A methionine on one strand of the target lies within reach of two heavy-chain loops of the starting antibody. The target is a sporulation related domain-containing protein from Micromonosporaceae, possibly just one domain of it, and the binder is an Fv. Every structure and binding effect described here is computed, not measured.

Target sequence: MPAAEGSWHPRTVNDESGTPPPGYREPALAWAVEYTDERDPGSRFQAGAFTTEAQAQKLLDQLVASGRHEDLWINMIPVHETVEDWEWDR

Starting Fv: VH: EVQLQESGPGLVKPGGSLSLSCAASGFTFRYFGMSWVRQTPERGLEWVAYISPDSTTQYAPSTVKGRFTVSRDNAKNTLYLQMNSLTSEDTAVYYCAAHHYSRGQPLEYWGQGTLVTVSS VL: DIQMTQSPASLSASVGDRVTITCRASENIGKQVAWYQQKPGKSPKLLVYNAKRLHEGVPSRFSGSGSGTDFSLTISSLQPEDFATYYCQHLSIYSLTFGSGTKLEIK

The predicted pose of the binder on its target:
């Protein structure tokens, strides 16, 4: 999977058309708690994913407090039903 | 090009109300958490309110809770701040800002700021 | 409520100096810290996120460090364009608190 294809965040150009195709569904949003392994600084692992940002933050805070992971963050992930909907949002 | 543009400057008397808006373009607004941040020379930057992409809100607890309401209209790419019961302590430049969603939520995009003056 | 205690409040330095600005969180926040630069009359700019990661386009003379409660931003060789005010921020949706700022002035 090419790293340049928005696998890590959505950015769009300004699009004057603005109207989605028939049948388009807005993605559900998921919030993942991610971390890196200190033995592999380029690594990216997931501790869990949630339907709300508040729950992701709760897990992140618990992991910080427990000392199990140090380099933690939250990543919001749009979850599309179809590739066509994903292509429209790109 | 990403742009965030706050509504024009506001002047209001103590006890009054004011609504701010922020127009966003150049990015997919509905995917970004948004904040209002205000600033005075004496206090520096002060976070005011956050609203998630799904409109869950958080407020700075001691200074603005109960008086301010953040909201968004994802169809219009617009962020709002309703400010009530204003005092002179609320005089500041107000920034609209967008959080990076995949880098632990730092404020990546900032507007130019708009001055709110609360004065008799 | 998480407090972010930033020091010093102001600092005078010369071009070429190594400068370190510190930020202390009132409790363990892991690496949930960002650093911002603000020049007079301008909006803040993101420099560092997650305590140590450099934002795109930020010169490599900037570095961030720390974990837990103690964080720092270092400029290894100060340039004329680095005279500005610097802010740390806690990166939690429950607490997006800024430090009070450090004004870096030319000596």

Numbering runs sequentially along each chain, not by an antibody scheme. Residues marked heavy-chain or light-chain belong to the binder, and unmarked ones to the target. The methionine is Met76. Each mutant is built on the best design so far, called the parent, and compared with it.

## Heavy-chain 50 and 101

With heavy-chain Tyr50 to Glu and Tyr101 to Arg, predicted affinity is badly compromised. The model cannot place this mutant reliably. In the parent, heavy-chain Tyr50 (CDR-H2) hydrogen-bonds to Glu53, while heavy-chain Tyr101 (CDR-H3) lies against Trp8, His9, Pro10 and Met76. Glutamate could repel Glu53, and arginine may fit poorly where a ring sat, but the two effects cannot be separated here.

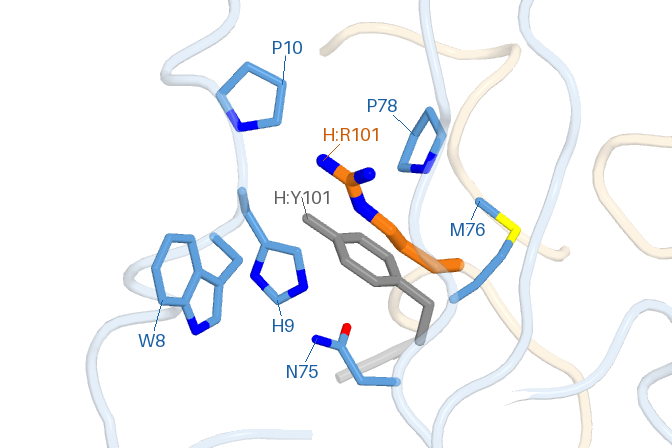
Heavy-chain Tyr101 to Arg near target Trp8, His9, Pro10 and Met76, with the old side chain gray, the new one orange and target residues blue. Dashes in these pictures mark polar contacts in a single prediction; only those that persist from model to model count as bonds in the text.

## Heavy-chain 50 and light-chain 53

The model says heavy-chain Tyr50 to Asp with light-chain Arg53 to Lys leaves the interface about as strong as before. The lysine, in CDR-L2, keeps the salt bridge to Asp71. The aspartate loses touch with Glu53, and the binder shifts, bringing heavy-chain Tyr101 onto Trp31 and Asn75. Since an acid is tolerated at heavy-chain 50 here, losing heavy-chain Tyr101 is the likelier problem in the previous mutant.

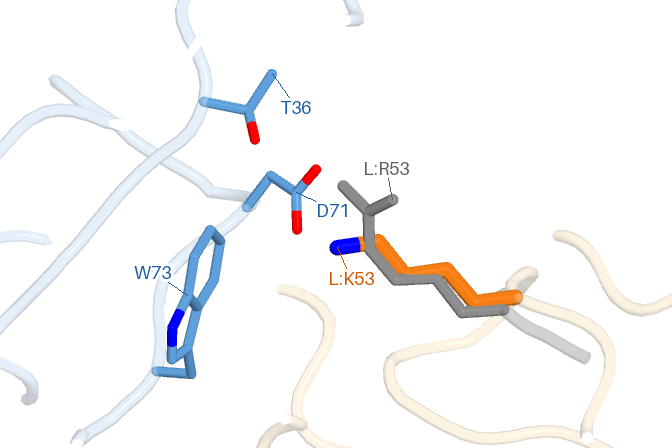
Light-chain Arg53 to Lys beside target Asp71 and Trp73.

## Heavy-chain 30

Heavy-chain Arg30 to Lys gives a predicted binder comparable to the parent. This CDR-H1 position keeps its hydrogen bond to Tyr24 and salt bridge to Asp89, and now also pairs with Glu26. Either long, positive side chain appears to suit this acidic patch.

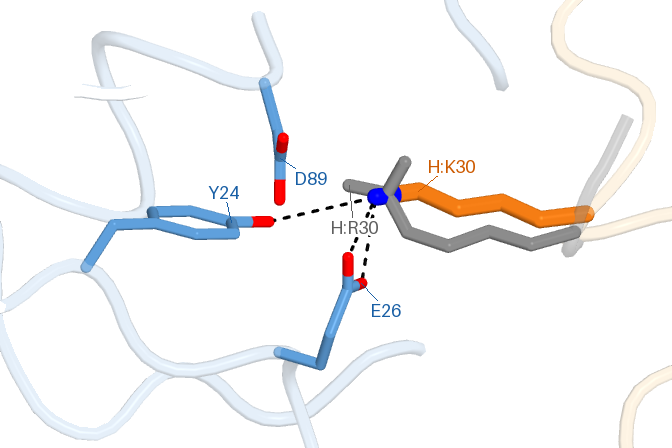
Heavy-chain Arg30 to Lys among target Tyr24, Glu26 and Asp89.

## Light-chain 29 and 30

In the model, light-chain Ile29 to Thr with Gly30 to Ser strongly disfavors complex formation. No reliable pose emerges. Both original CDR-L1 residues only graze Val64, so their contacts do not explain the loss. A buried isoleucine and a flexible glycine may be needed to shape the loop.

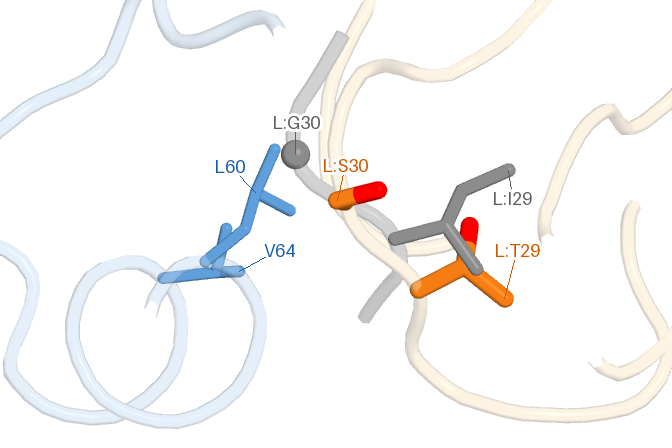
Light-chain Ile29 to Thr and Gly30 to Ser near target Leu60 and Val64.

## Heavy-chain 104 and light-chain 94

Heavy-chain Gly104 to Asp with light-chain Tyr94 to Lys leaves predicted binding flat. Where glycine hardly touched the target, the CDR-H3 aspartate rests on Trp73 and hydrogen-bonds to the Ile74 backbone. The CDR-L3 lysine trades tyrosine's contacts with Ala54 for a salt bridge to Asp61. Heavy-chain Arg103 also ends up near the like-charged Arg44, so gains and costs may cancel.

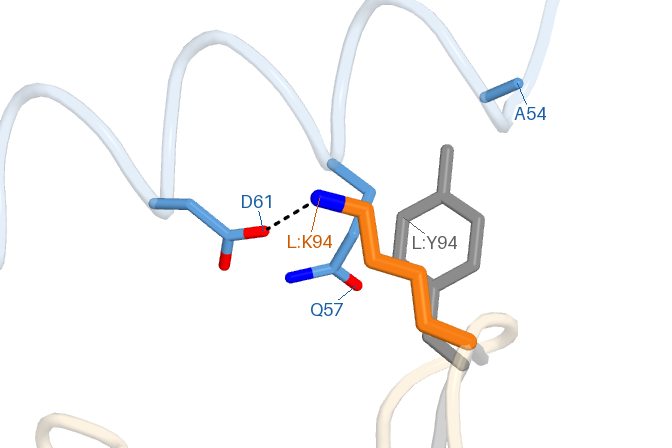
Light-chain Tyr94 to Lys beside target Ala54, Gln57 and Asp61.

## Heavy-chain 31

For heavy-chain Tyr31 to Asn, the prediction is much worse binding. The mutant has no dependable pose. The parent's CDR-H1 tyrosine packs against Pro27, Leu29, Met76 and Pro78 and hydrogen-bonds to Asp89. Asparagine is probably too short and polar to cover that hydrophobic surface and reach the acid at its edge.

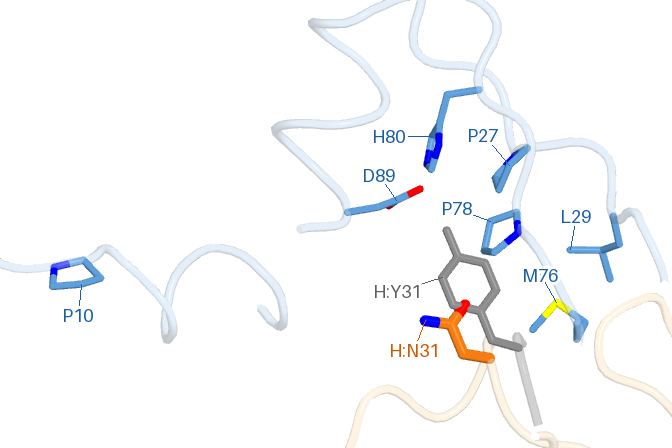
Heavy-chain Tyr31 to Asn among target Pro27, Leu29, Met76, Pro78 and Asp89.

## Heavy-chain 31 and light-chain 32

Predicted affinity is compromised by heavy-chain Tyr31 to Asn with light-chain Gln32 to Ile. The binder settles in a shifted position, where the asparagine keeps only the Met76 contact. The CDR-L1 isoleucine gives up glutamine's hydrogen bond to Gln57 and packing on Leu60, and merely brushes Leu72. The drop is milder than with the asparagine alone, for reasons the contacts leave unclear.

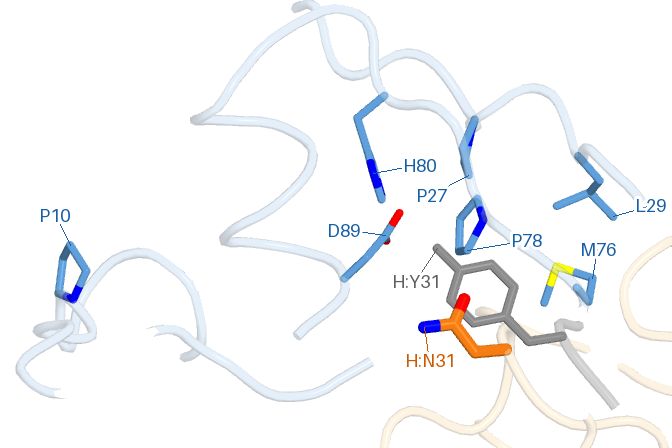
Heavy-chain Tyr31 to Asn, shown with target Pro27, Leu29, Met76 and Asp89.

## Light-chain 28 and 53

According to the model, light-chain Asn28 to Lys with Arg53 to His leaves the strength of the interface intact. Light-chain 28, in CDR-L1, only skims Val64 either way. The shorter, mostly neutral histidine loses the salt bridge to Asp71, which suggests that this ion pair contributes little.

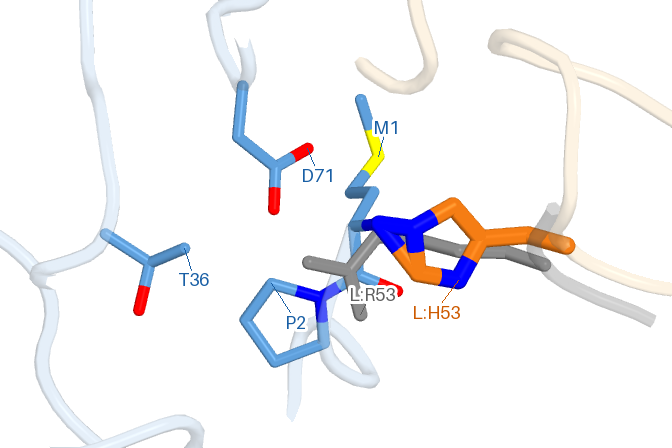
Light-chain Arg53 to His near target Pro2 and Asp71.

## Heavy-chain 27 and light-chain 53

Heavy-chain Phe27 to Pro with light-chain Arg53 to His gives a stronger predicted binder than the parent. The CDR-H1 phenylalanine had no steady contact, whereas proline lightly touches Pro10, Arg11 and Thr12. Heavy-chain Arg30 leaves Tyr24 and Asp89 and bonds to the backbone of target Pro27. The histidine again loses the Asp71 salt bridge. A reshaped CDR-H1 is a plausible cause, though neither change is tested alone. Both are carried forward.

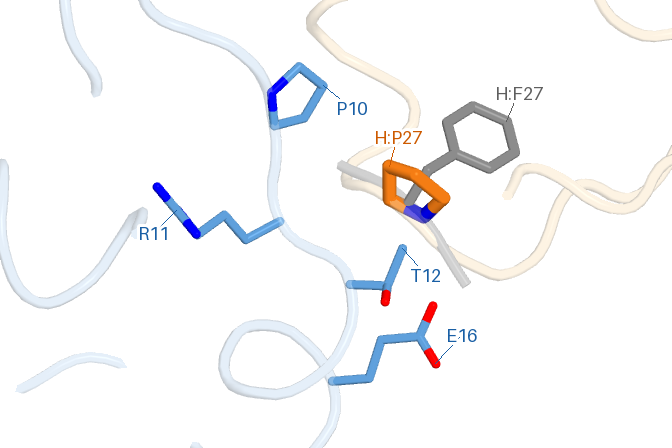
Heavy-chain Phe27 to Pro beside target Pro10, Arg11 and Thr12.

## Heavy-chain 27

Relative to the new parent, heavy-chain Pro27 to Gln is predicted to favor complex formation. Glutamine hydrogen-bonds to the Pro10 backbone, which proline, lacking a donor, cannot do. Heavy-chain Tyr31 also gains packing on Pro10, although heavy-chain Tyr101 loses its backbone bond to Met76. A flexible polar residue seems to suit this target loop, and the mutant becomes the parent.

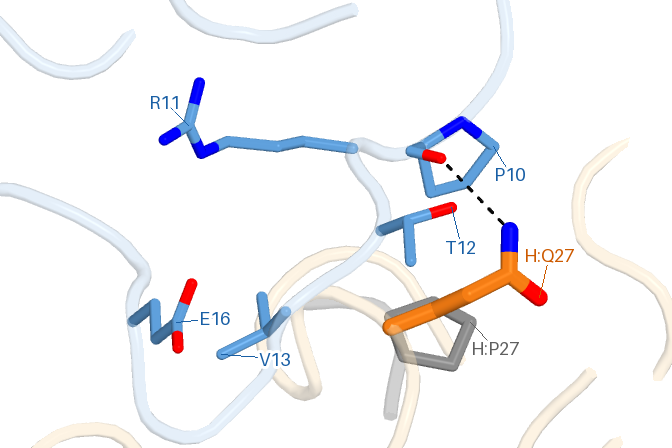
Heavy-chain Pro27 to Gln along target Pro10, Arg11, Thr12 and Val13.

## Heavy-chain 104

Heavy-chain Gly104 to Thr sends predicted binding down. The threonine only grazes Glu53, Gln57 and Ile74, and the binder shifts. Heavy-chain Ser102 and Arg103 pick up Glu53, but CDR-H1 loses hydrogen bonds to the backbone of target Pro10, Arg11 and Pro27. In this version of CDR-H3, the branched side chain may not fit without displacing the binder.

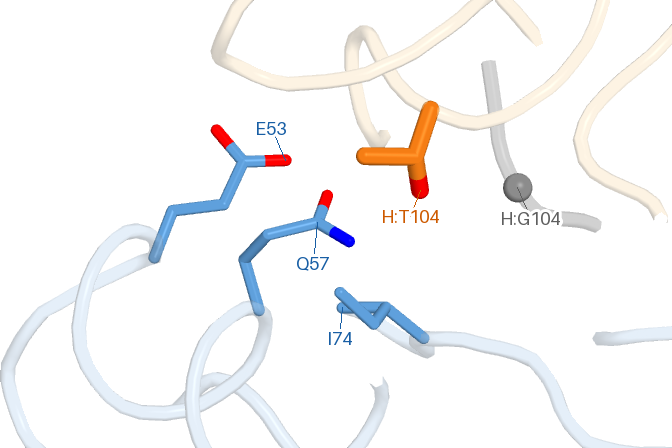
Heavy-chain Gly104 to Thr near target Glu53, Gln57 and Ile74, with the old binder laid onto the new pose.

## Light-chain 94

Light-chain Tyr94 to His likely makes no difference to predicted binding. The smaller ring still packs on Gln57 but loses both the packing and the backbone hydrogen bond at Ala54. As with the earlier lysine, the Ala54 contacts look dispensable.

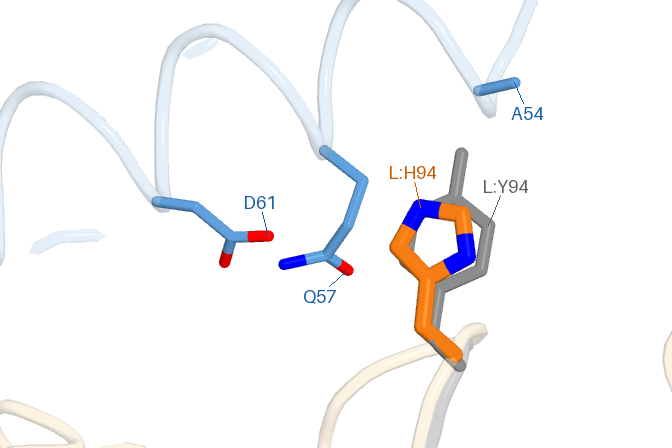
Light-chain Tyr94 to His beside target Ala54 and Gln57.

## Heavy-chain 102 and 104

With heavy-chain Ser102 to Asn and Gly104 to Thr, computed affinity falls sharply. The asparagine bonds to the Ile74 backbone and packs on Met76, where serine only skimmed the strand, while the threonine again makes little contact. The binder shifts, and CDR-H1 loses its bonds to the backbone of target Pro10, Val13 and Pro27. The new CDR-H3 contacts apparently cannot repay that loss.

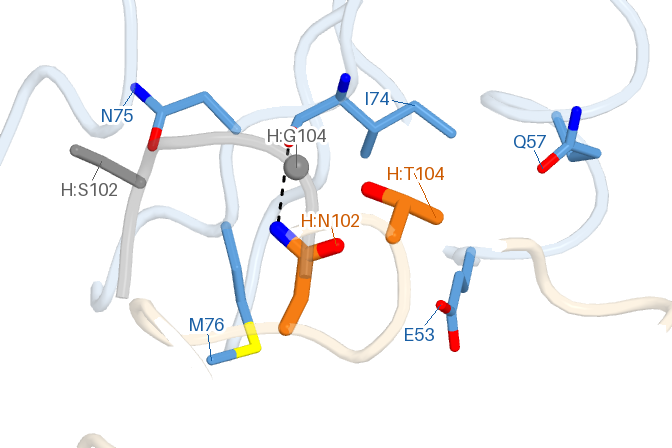
Heavy-chain Ser102 to Asn and Gly104 to Thr near target Glu53, Ile74 and Met76, with the old binder laid onto the new pose.

## Heavy-chain 55 and 102

The model finds the interface about equally strong after heavy-chain Ser55 to Gly and Ser102 to Asn. Heavy-chain 55, in CDR-H2, has no steady contact before or after, and the asparagine now rests on Asn75. Its harmlessness here suggests that the previous loss depends on pairing it with the threonine.

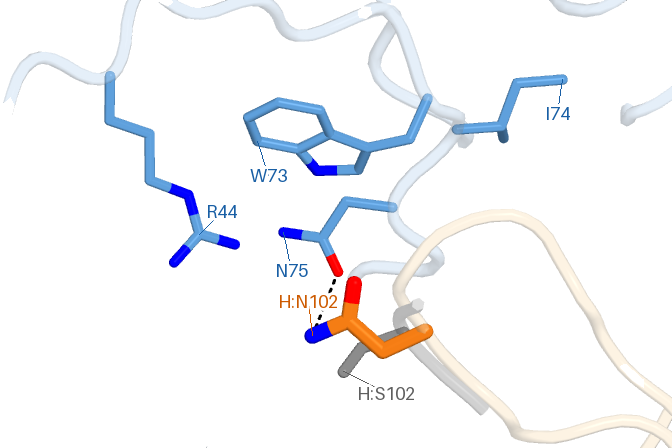
Heavy-chain Ser102 to Asn beside target Trp73, Ile74 and Asn75.

## Heavy-chain 30 again

Heavy-chain Arg30 to Leu gives a far weaker predicted binder than the parent. Leucine packs on target Pro27 and Asp89, but cannot replace arginine's salt bridge to Glu26 or its hydrogen bond to the target backbone. The binder shifts, and CDR-H1 loses backbone contacts with Pro10, Arg11 and Val13. Given the earlier tolerance for lysine, positive charge probably helps hold this loop in place.

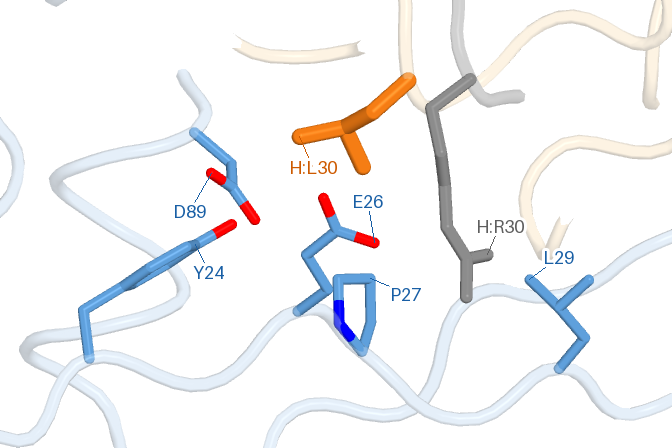
Heavy-chain Arg30 to Leu among target Glu26, Pro27, Leu29 and Asp89.

## Heavy-chain 104 and 106

In the model, heavy-chain Gly104 to Thr with Pro106 to Leu favors complex formation over the parent. The threonine now hydrogen-bonds to Glu53, pairs backbone to backbone with Ile74 and packs on Met76. Heavy-chain Tyr101 regains its backbone bond to Met76, and heavy-chain Arg103 settles on Trp73.

Neither proline nor leucine at heavy-chain 106 contacts the target steadily, yet that change is all that separates this mutant from the weaker one with threonine alone. Removing the rigid proline may let CDR-H3 lie along the target strand. Leucine is not tested alone, and the pair is carried forward.

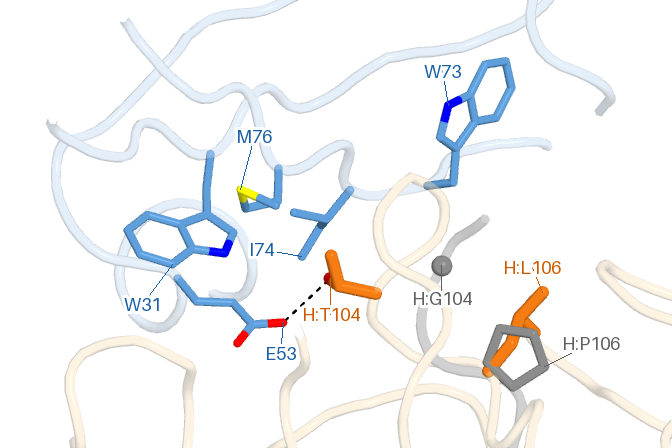
Heavy-chain Gly104 to Thr and Pro106 to Leu near target Glu53, Trp73, Ile74 and Met76.

## Heavy-chain 27 and 105

Heavy-chain Gln27 to Phe with Gln105 to Gly takes predicted binding far down. The restored phenylalanine packs on Thr12 but gives up the hydrogen bond to Pro10, and the CDR-H3 glycine loses the one to Gln57. Heavy-chain Tyr101 also leaves Trp8. This fits the earlier preference for glutamine at heavy-chain 27, but either change could be responsible.

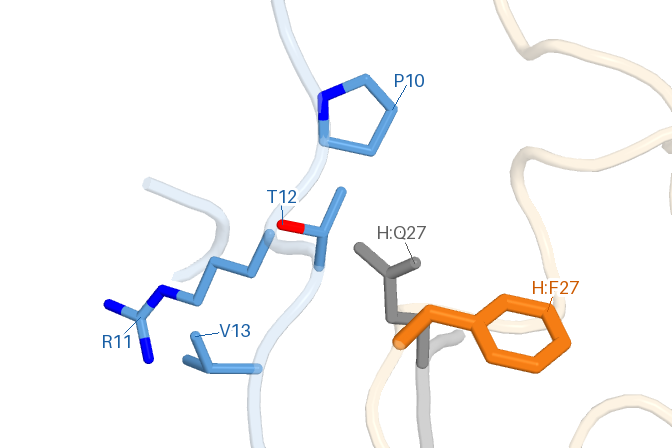
Heavy-chain Gln27 to Phe beside target Pro10, Arg11 and Thr12.

## Heavy-chain 102

For heavy-chain Ser102 to Lys, the prediction is little or no change in binding. Lysine reaches far enough to hydrogen-bond to Asn75, which serine only brushed, but brings its positive charge close to Arg44. The two effects may offset each other.

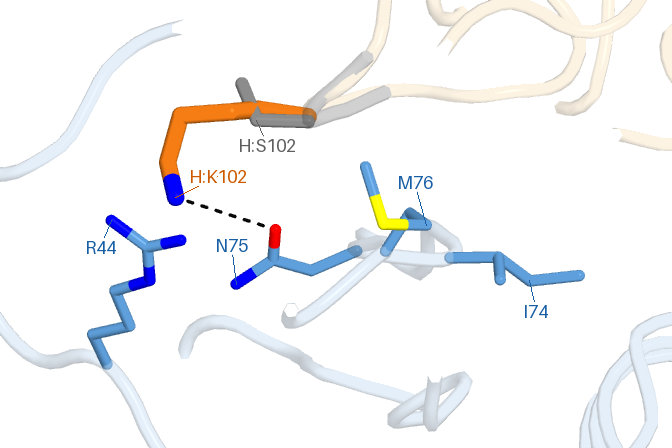
Heavy-chain Ser102 to Lys near target Arg44 and Asn75.

## The resulting design

The best design carries heavy-chain Phe27 to Gln, Gly104 to Thr and Pro106 to Leu, plus light-chain Arg53 to His. Its predicted binding is far better than that of the starting Fv, and its interface is modelled with confidence.

Final Fv: VH: EVQLQESGPGLVKPGGSLSLSCAASGQTFRYFGMSWVRQTPERGLEWVAYISPDSTTQYAPSTVKGRFTVSRDNAKNTLYLQMNSLTSEDTAVYYCAAHHYSRTQLLEYWGQGTLVTVSS VL: DIQMTQSPASLSASVGDRVTITCRASENIGKQVAWYQQKPGKSPKLLVYNAKHLHEGVPSRFSGSGSGTDFSLTISSLQPEDFATYYCQHLSIYSLTFGSGTKLEIK

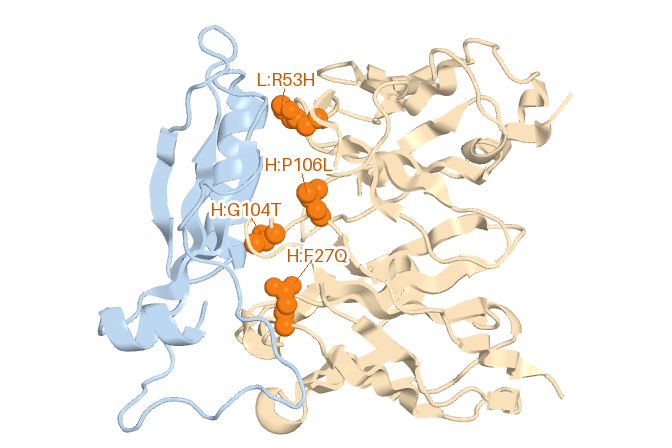
The whole final complex, with the target pale blue, the binder pale orange and side chains that differ from the start as orange spheres.

## What the target wants

The predictions favor aromatic rings around Met76: tyrosine at heavy-chain 31, covering the hydrophobic patch and bonding to Asp89, and probably tyrosine at heavy-chain 101, against Trp8, His9 and Pro10. They also favor a CDR-H1 that hydrogen-bonds along the target backbone from Pro10 to Val13, with glutamine at heavy-chain 27 and a positive side chain at heavy-chain 30 facing Glu26. CDR-H3 does best paired with the strand at Ile74 and Met76, using threonine at heavy-chain 104 together with leucine at 106.

Heavy-chain 50 and 102 and light-chain 53 and 94 appear more forgiving, and extra salt bridges alone bring no clear predicted gain. The predictions argue against a small polar residue at heavy-chain 31, a hydrophobic one at heavy-chain 30, threonine at heavy-chain 104 while proline remains at 106, and replacing light-chain Ile29 and Gly30 together. New contacts that come at the cost of CDR-H1's hold on the target backbone are consistently a poor trade in the model.